Scientist: The target is a J domain-containing protein from Gammaproteobacteria.
Target sequence: MKWRNISSTYKDRIAELSKQLDRDPFSVLGVNASASDEEIRLAYRKRVRAYHPDKQDEFVRLHAQEVVKIVNTAYERICRIRGM
Starting nanobody, numbered sequentially: QVQLQESGGGLVQAGGSLRLSCAASERTSSILYMGWFRQGPGKEREFAAAIDVDFGFTYYADSVKGRFTISRDNDKNTVYLQMNSLKPDDTAVYYCAASKTATLSGLRNPDEWDYWGQGTQVTVSS

Predicted complex (target, then binder):
């Protein structure tokens, strides 16, 4: 089962998510800045699992890679902020 | 224990539009995707559209792409399906669904979806 071609709206949504990352990495993971370390870890793992690349579907693989890259960066910045 | 309730179905002439709504009984941070499946007469339930509830990415079946738009109102835990340029082949029961565990590659598979509404009938006359 394969998704169709990546539309320009996906690129726009990625750009908006990247701007959100710059402003507030906690919001990228869907958590408050007051969230516990464990809540942050769970939110991170959930997003990475949901966007696991699928080698058999090139759209899913490429889209998932871009999303996970942003999610990883958000988590890395939060870890730096919180001393995690 | 998320309960989903669809509304907005009905009878419409070909070329017309309808907007479906799906209200969730409660917002939980565990929901990853909300979406719509449909089942036409004598057909199996098929994927129509999904939205990543936090990131806002939208995904569509080829048969509806360009005509249907899925959206979400975070404050009310409601998703919408705007259906334009309706065709008789769009006649179906439309089911709202939600998933805590689906992956992107699995969105088309009904088994990846944890919660289902009771369905709302859309009938498109010629």
């Amino acid at each position: 089962m394969k998704w169709r071609n990546i539309s320009s709206t996906y690129k726009d949504r990625i750009a908006e998510l990247s701007k959100q990352l710059d402003r507030d990495p906690f919001s990228v993971l869907g958590v408050n800045a007051s969230a516990s370390d464990e809540e942050i870890r769970l939110a991170y793992r959930k997003r990475v699992r949901a966007y696991h690349p699928d080698k058999q579907d090139e759209f899913v693989r490429l889209h998932a890679q871009e999303v996970v890259k942003i999610v990883n960066t958000a988590y890395e910045r939060i870890c730096r902020i919180r001393g995690m | 224990q998320v309960q989903l309730q669809e509304s907005g179905g009905g009878l419409v002439q070909a070329g017309g539009s309808l907007r479906l709504s799906c209200a969730a009984s409660e917002r939980t941070s565990s929901i990853l995707y909300m979406g719509w499946f449909r089942q036409g007469p004598g057909k199996e339930r098929e994927f129509a559209a999904a939205i990543d509830v936090d990131f806002g990415f939208t995904y569509y079946a080829d048969s509806v792409k360009g005509r249907f738009t899925i959206s979400r109102d975070n404050d009310k835990n409601t998703v919408y399906l705007q259906m334009n340029s309706l065709k008789p082949d769009d006649t179906a029961v439309y089911y709202c669904a939600a998933s805590k565990t689906a992956t992107l590659s699995g969105l088309r598979n009904p088994d990846e979806w944890d919660y289902w509404g009771q369905g709302t009938q859309v009938t498109v006359s010629s």

Colleague: All structures and binding outcomes here are computed predictions, not measurements.

Scientist: Will Leu104Arg in CDR3 let the binder engage the target more strongly?

Colleague: No, far less strongly, with no reliable pose predicted. Leu104 rests against target Tyr51, Val60 and His63, and hydrogen-bonds backbone to backbone with Ala50. That largely nonpolar patch probably cannot accommodate a charge.

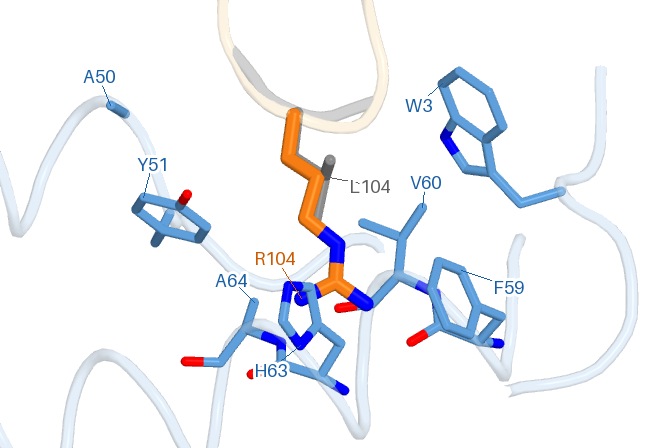
Leu104Arg overlaid on the earlier pose near target Ala50, Tyr51, Val60 and His63, with the old side chain gray, the new orange and the target blue. Here and below, any dashes link polar atoms that lie close in one sampled model; the text counts only contacts that most of the models share.

Scientist: Does Phe55Asp in CDR2 make a better or worse binder?

Colleague: A far worse one, the prediction says, without a dependable pose. Phe55 sits among target Leu17, Val28, Arg47, Tyr51, Val67 and Val71. Burying a carboxylate in this mostly greasy pocket is probably costly.

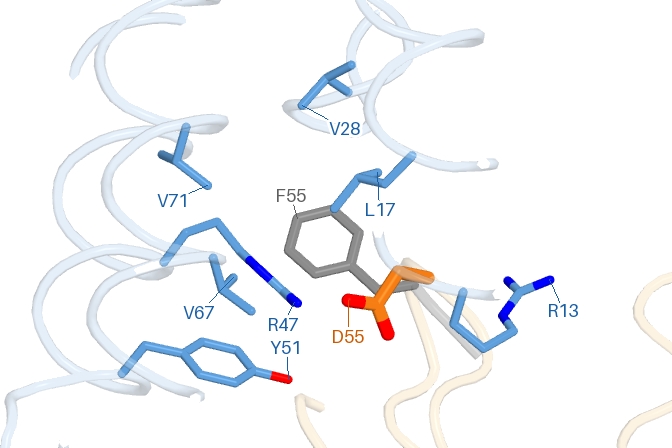
Phe55Asp overlaid on the earlier pose near target Leu17, Val28, Tyr51 and Val67.

Scientist: How does Phe55Met compare with the best design so far?

Colleague: It is predicted to bind far more tightly and is carried forward. Methionine keeps the hydrophobic contacts and the backbone hydrogen bond to target Arg13, but leaves Arg47. Binder Asp52 loses its salt bridge to target Arg47, while binder Tyr33 gains packing and a hydrogen bond with target Tyr51. A flexible chain may fit this pocket better than a rigid ring.

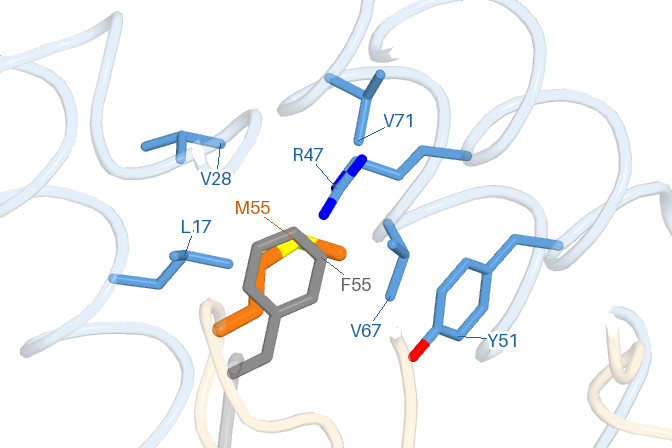
Phe55Met with target Leu17, Val28, Tyr51, Val67 and Val71.

Scientist: Does Ala102Ser in CDR3 make the binder less effective?

Colleague: Yes, less effective in the prediction. Either residue only grazes target Ala50, and binder Gly56 even gains a backbone hydrogen bond to target Arg13. The contacts don't explain the loss.

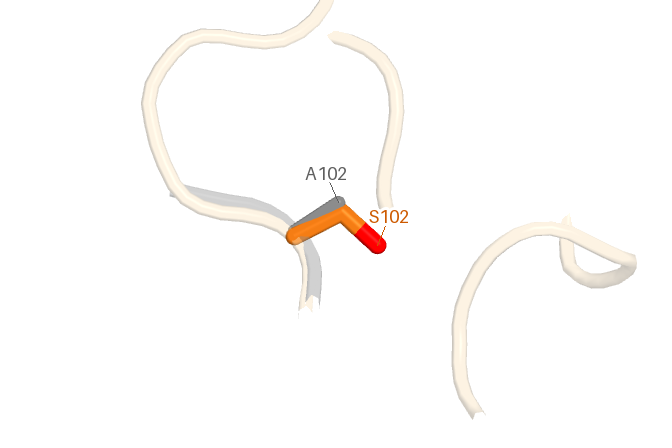
Ala102Ser, with no target residue close enough to draw.

Scientist: Is Phe57Asp in CDR2 beneficial?

Colleague: No, it is predicted to be highly detrimental, leaving the pose uncertain. Phe57 covers target Tyr10, Arg13, Ile14, Leu17, His63 and Val67. A short, charged side chain presumably cannot replace that broad nonpolar cover, even with an arginine nearby.

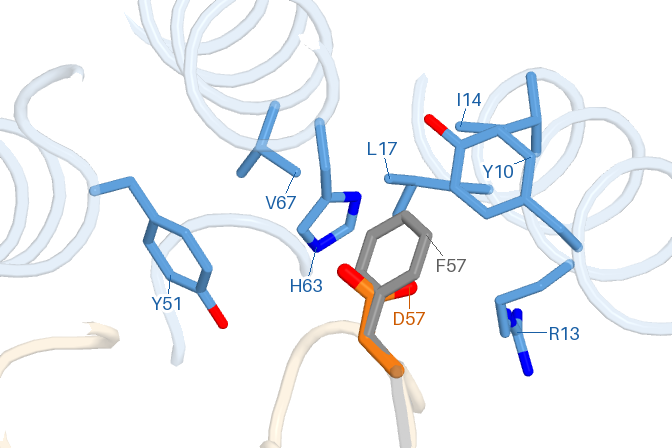
Phe57Asp overlaid on the earlier pose near target Tyr10, Arg13, Ile14 and Leu17.

Scientist: Is a design with Tyr33Ile, Lys100Arg and Leu104Ile stronger or weaker?

Colleague: Weaker, as modelled. In CDR1, Ile33 loses the tyrosine's hold on target Tyr51. In CDR3, Ile104 keeps target Ala50 and Tyr51 but loses Val60, while Arg100, like the lysine, only brushes target Lys46. Poorer packing is plausible, but no single swap can be blamed.

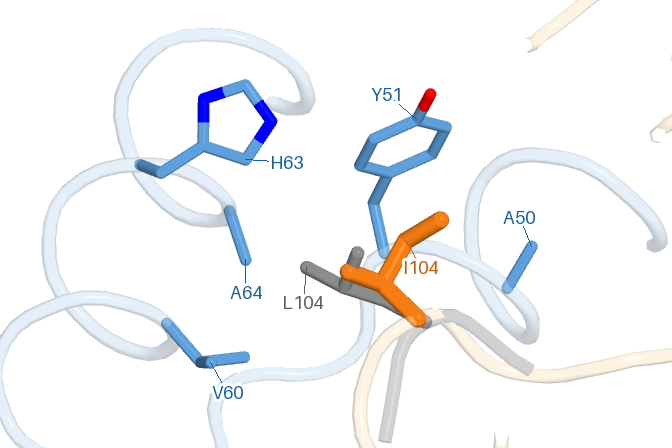
Leu104Ile with target Ala50, Tyr51 and Val60.

Scientist: Will Thr101Glu, Thr103Ile and Ser105Arg in CDR3 strengthen engagement?

Colleague: No, predicted binding is far weaker, with no trustworthy pose. Beforehand, Thr101 makes a backbone hydrogen bond to target Arg49, Thr103 rests on target Ala50, and Ser105 skims target Asp54. The swaps' separate effects are unknown.

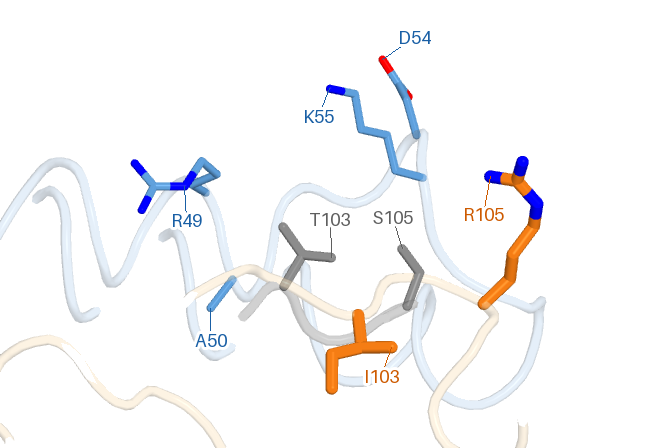
Thr103Ile and Ser105Arg with target Arg49, Ala50 and Asp54.

Scientist: Does Phe57Met make a better or worse binder?

Colleague: A better one by prediction, and now the best design so far. Methionine touches less, keeping only target Tyr10 and Arg13. However, binder Thr58 gains a hydrogen bond to target Arg13, and binder Lys100 a backbone one to target Lys46. Flexibility may let the surrounding interface settle.

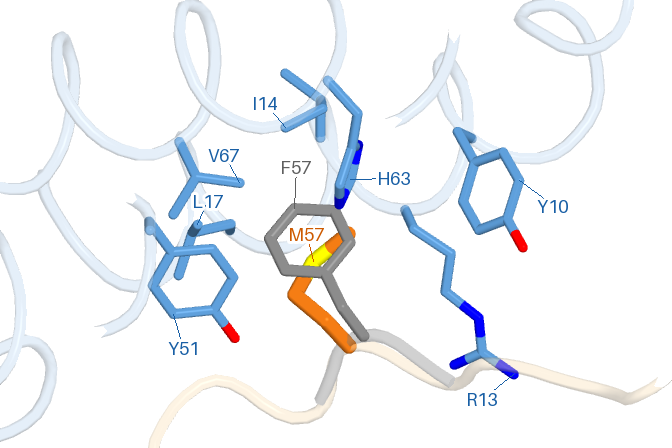
Phe57Met with target Tyr10, Arg13, Ile14 and Leu17.

Scientist: How does Ser29Asn in CDR1 compare?

Colleague: It is predicted to bind far more weakly. Serine lightly touches target Gly30 and Lys46, whereas asparagine makes no lasting contact. Binder Tyr33 also loses its packing against target Tyr51, and binder Thr101 its bond to target Arg49, suggesting an indirect effect through loop shape.

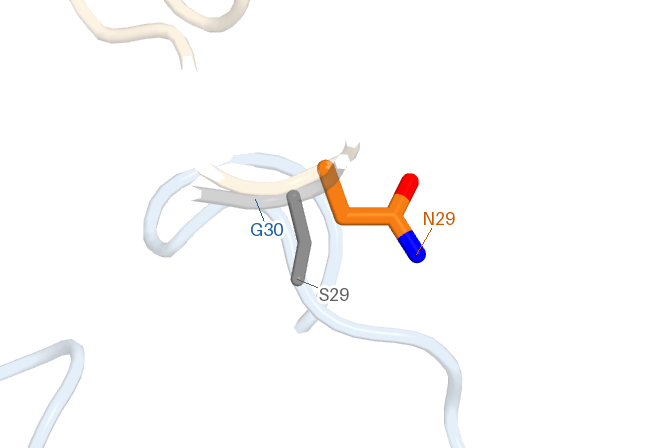
Ser29Asn with target Gly30.

Scientist: Do Tyr33Phe, Gly56Ser and Ser105Arg together make the binder less effective?

Colleague: No, it is predicted to be more effective and becomes the best design so far. Phe33 stays against target Tyr51 without the hydrogen bond, Ser56 in CDR2 makes a backbone hydrogen bond to target Arg13, and Arg105 adds a salt bridge to target Asp54. The pose shifts, bringing binder Met57 onto target Leu17 and Val67, though some hydrogen bonds elsewhere break. The credit belongs to the combination.

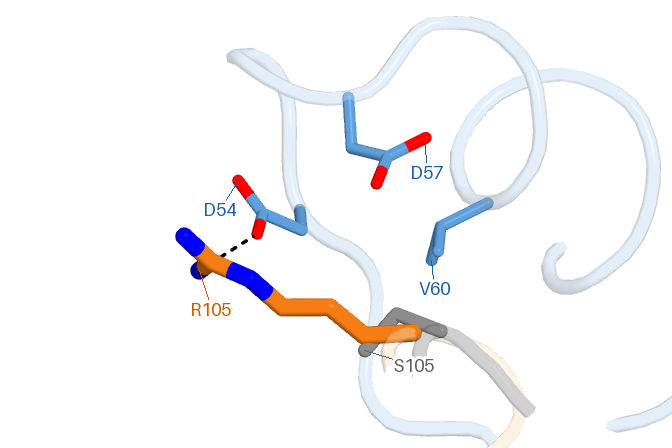
Ser105Arg with target Asp54, Asp57 and Val60.

Scientist: Are Asp54Val, Met57Phe and Arg105Gly beneficial together?

Colleague: No, they are detrimental in the model. In CDR2, binder Val54 loses the aspartate's salt bridge to target Arg47 and backbone bond to Gln20. Gly105 gives up the salt bridge to the target's own Asp54, and Phe57 trades target Tyr10 for His63 as the pose moves. The lost charge pairs may contribute.

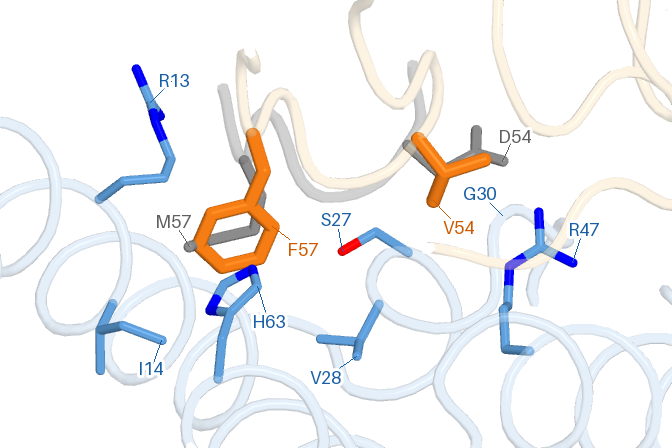
Met57Phe and Asp54Val with target Arg13, Ile14, Gly30, Arg47 and His63.

Scientist: Is the Ser56Val design stronger or weaker?

Colleague: Neither; it is predicted to be about on par, so serine stays. Valine loses the backbone hydrogen bond and only grazes target Arg13, suggesting that this bond is dispensable.

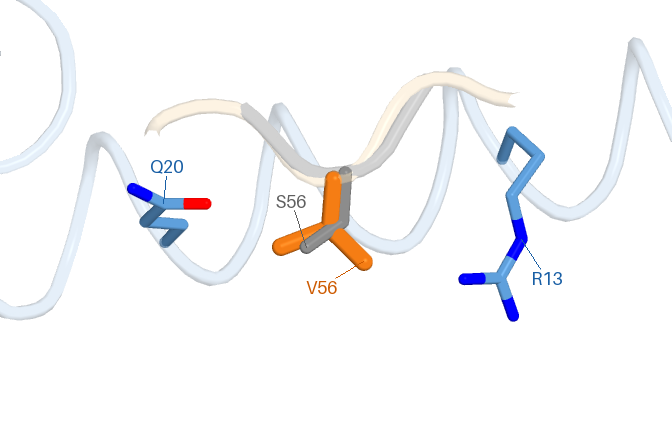
Ser56Val with target Arg13 and Gln20.

Scientist: Will Met57Phe alone strengthen engagement?

Colleague: No, predicted binding weakens. The ring keeps methionine's partners and adds target His63, but the pose shifts. Binder Leu104 and Arg108 lose target Phe59, and Leu104 also loses Ala64. Extra bulk in CDR2 seems to cost packing in CDR3.

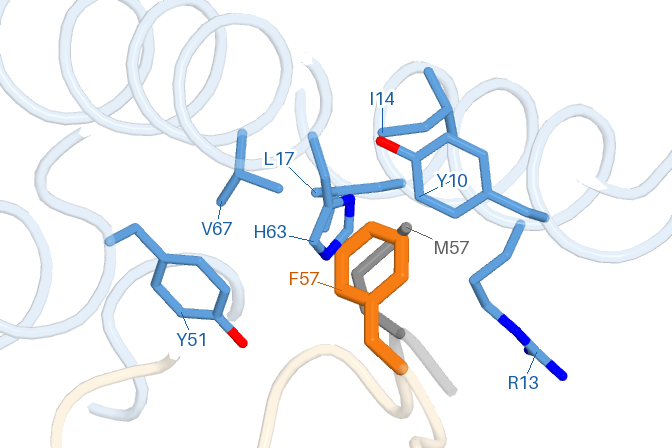
Met57Phe with target Tyr10, Ile14, Leu17 and His63.

Scientist: Does Tyr59Leu in CDR2 make a better or worse binder?

Colleague: A far worse one, as computed. Binder Tyr59 hydrogen-bonds to target Tyr51 and lies against target Phe59 and His63; leucine holds none of them. The pose moves, and binder Leu104 loses target Phe59, His63 and Ala64. The long aromatic side chain probably supports this whole patch.

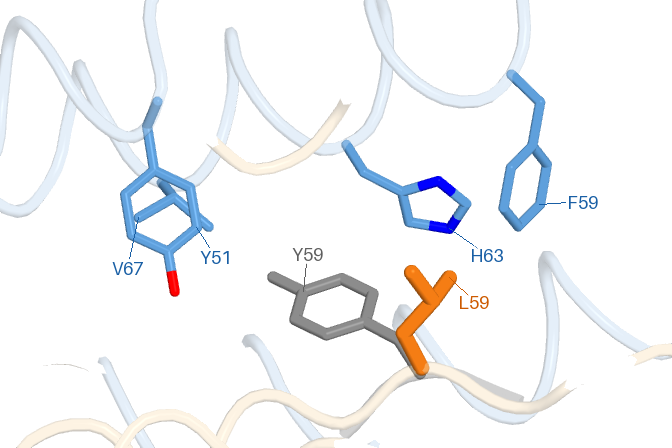
Tyr59Leu with target Tyr51, Phe59 and His63.

Scientist: How does a design with Phe33Pro, Tyr59Lys and Arg105Gln compare?

Colleague: It is expected to bind far more weakly, with no credible pose. The swaps remove both rings that meet target Tyr51 and the charge that pairs with target Asp54. Proline might also distort the backbone, but the causes cannot be separated.

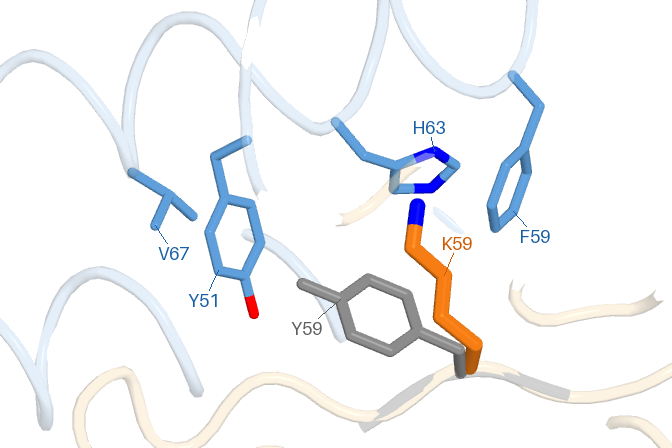
Tyr59Lys overlaid on the earlier pose near target Tyr51, Phe59 and His63.

Scientist: Do Thr58Glu, Tyr59Asn and Arg105Asn make the binder less effective?

Colleague: Yes, less effective by prediction. Glu58 in CDR2 gains a salt bridge to target Arg13, while Asn105 exchanges its salt bridge with target Asp54 for a hydrogen bond. Asn59 loses the tyrosine's contacts, and binder Leu104 again slips off target Phe59 and His63. The new charge pair apparently cannot offset these losses.

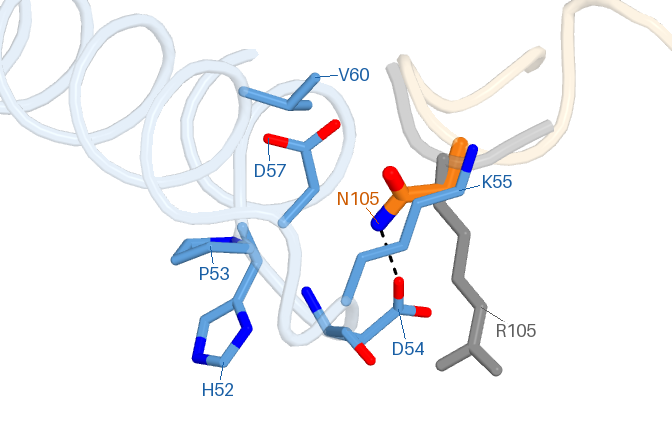
Arg105Asn with target Asp54, Asp57 and Val60.

Scientist: Is Thr58Ile beneficial?

Colleague: No, it is predicted to be inconsequential, so threonine stays. Isoleucine leans on target Arg13, which threonine only brushes, and binder Thr101 regains its bond to target Arg49. Binder Tyr59 loses its bond to target Tyr51, and binder Arg108 leaves target Phe59, so the changes may cancel.

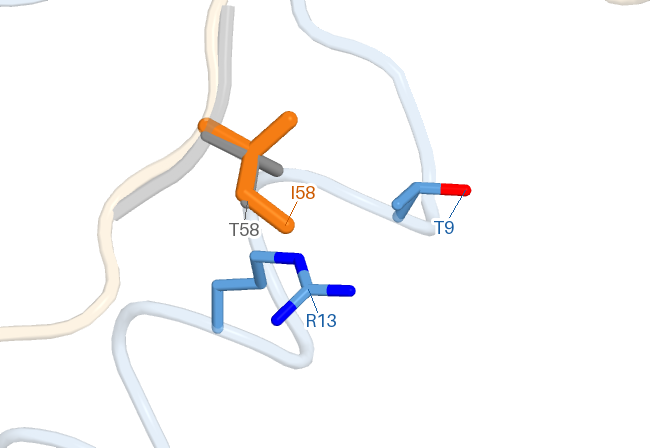
Thr58Ile with target Thr9 and Arg13.

Scientist: Is a design with Phe33Val, Asp52Glu and Asp54Glu stronger or weaker?

Colleague: Far weaker in the prediction, with the pose unresolved. Binder Phe33 and Asp52 normally meet target Tyr51, while binder Asp54 pairs with target Arg47. Glutamates preserve charge but may reach too far, and valine lacks the ring; any could matter.

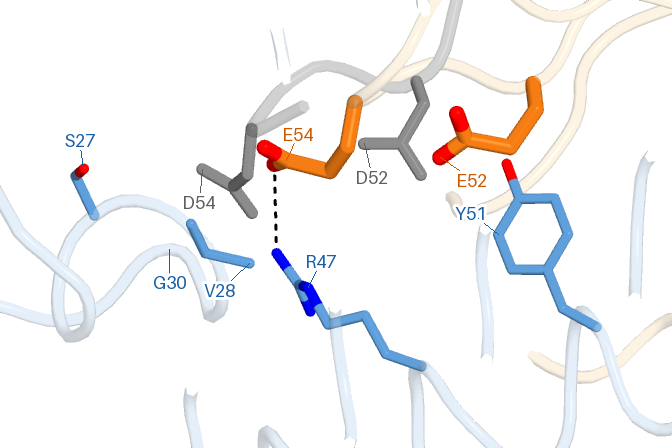
Asp54Glu and Asp52Glu with target Gly30, Arg47 and Tyr51.

Scientist: Which design is best overall?

Colleague: The one carrying Tyr33Phe, Phe55Met, Gly56Ser, Phe57Met and Ser105Arg. It has a confidently modelled interface and is predicted to bind far better than the start.
Final sequence: QVQLQESGGGLVQAGGSLRLSCAASERTSSILFMGWFRQGPGKEREFAAAIDVDMSMTYYADSVKGRFTISRDNDKNTVYLQMNSLKPDDTAVYYCAASKTATLRGLRNPDEWDYWGQGTQVTVSS

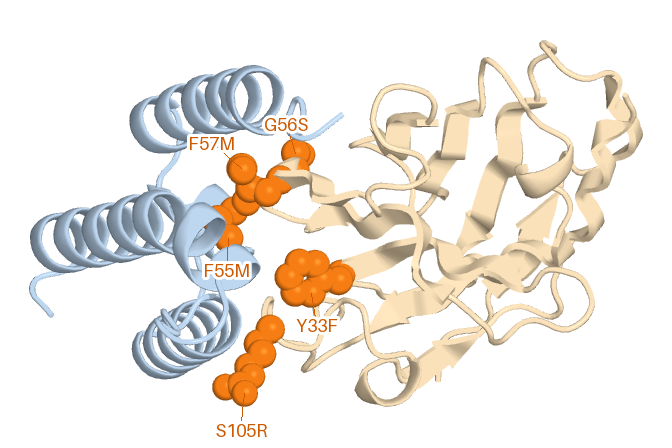
The final complex, with the target pale blue, the binder pale orange and the changed side chains as orange spheres.

Scientist: What does this target want from a binder?

Colleague: The predictions favor flexible hydrophobic side chains at binder positions 55 and 57, where methionine beats phenylalanine against the target surface around Leu17 and Val67. They favor binder Tyr59 and Leu104 against target Tyr51, Phe59 and His63. The best design also has an aromatic residue at 33 and salt bridges from binder Asp54 to target Arg47 and from binder Arg105 to target Asp54, though none is tested alone. Binder positions 56 and 58 tolerate valine and isoleucine, respectively.

The predictions disfavor aspartate at binder 55 or 57, arginine at 104 and replacing Tyr59. Even lightly touching positions can be sensitive, so they favor keeping binder Ser29 and Ala102.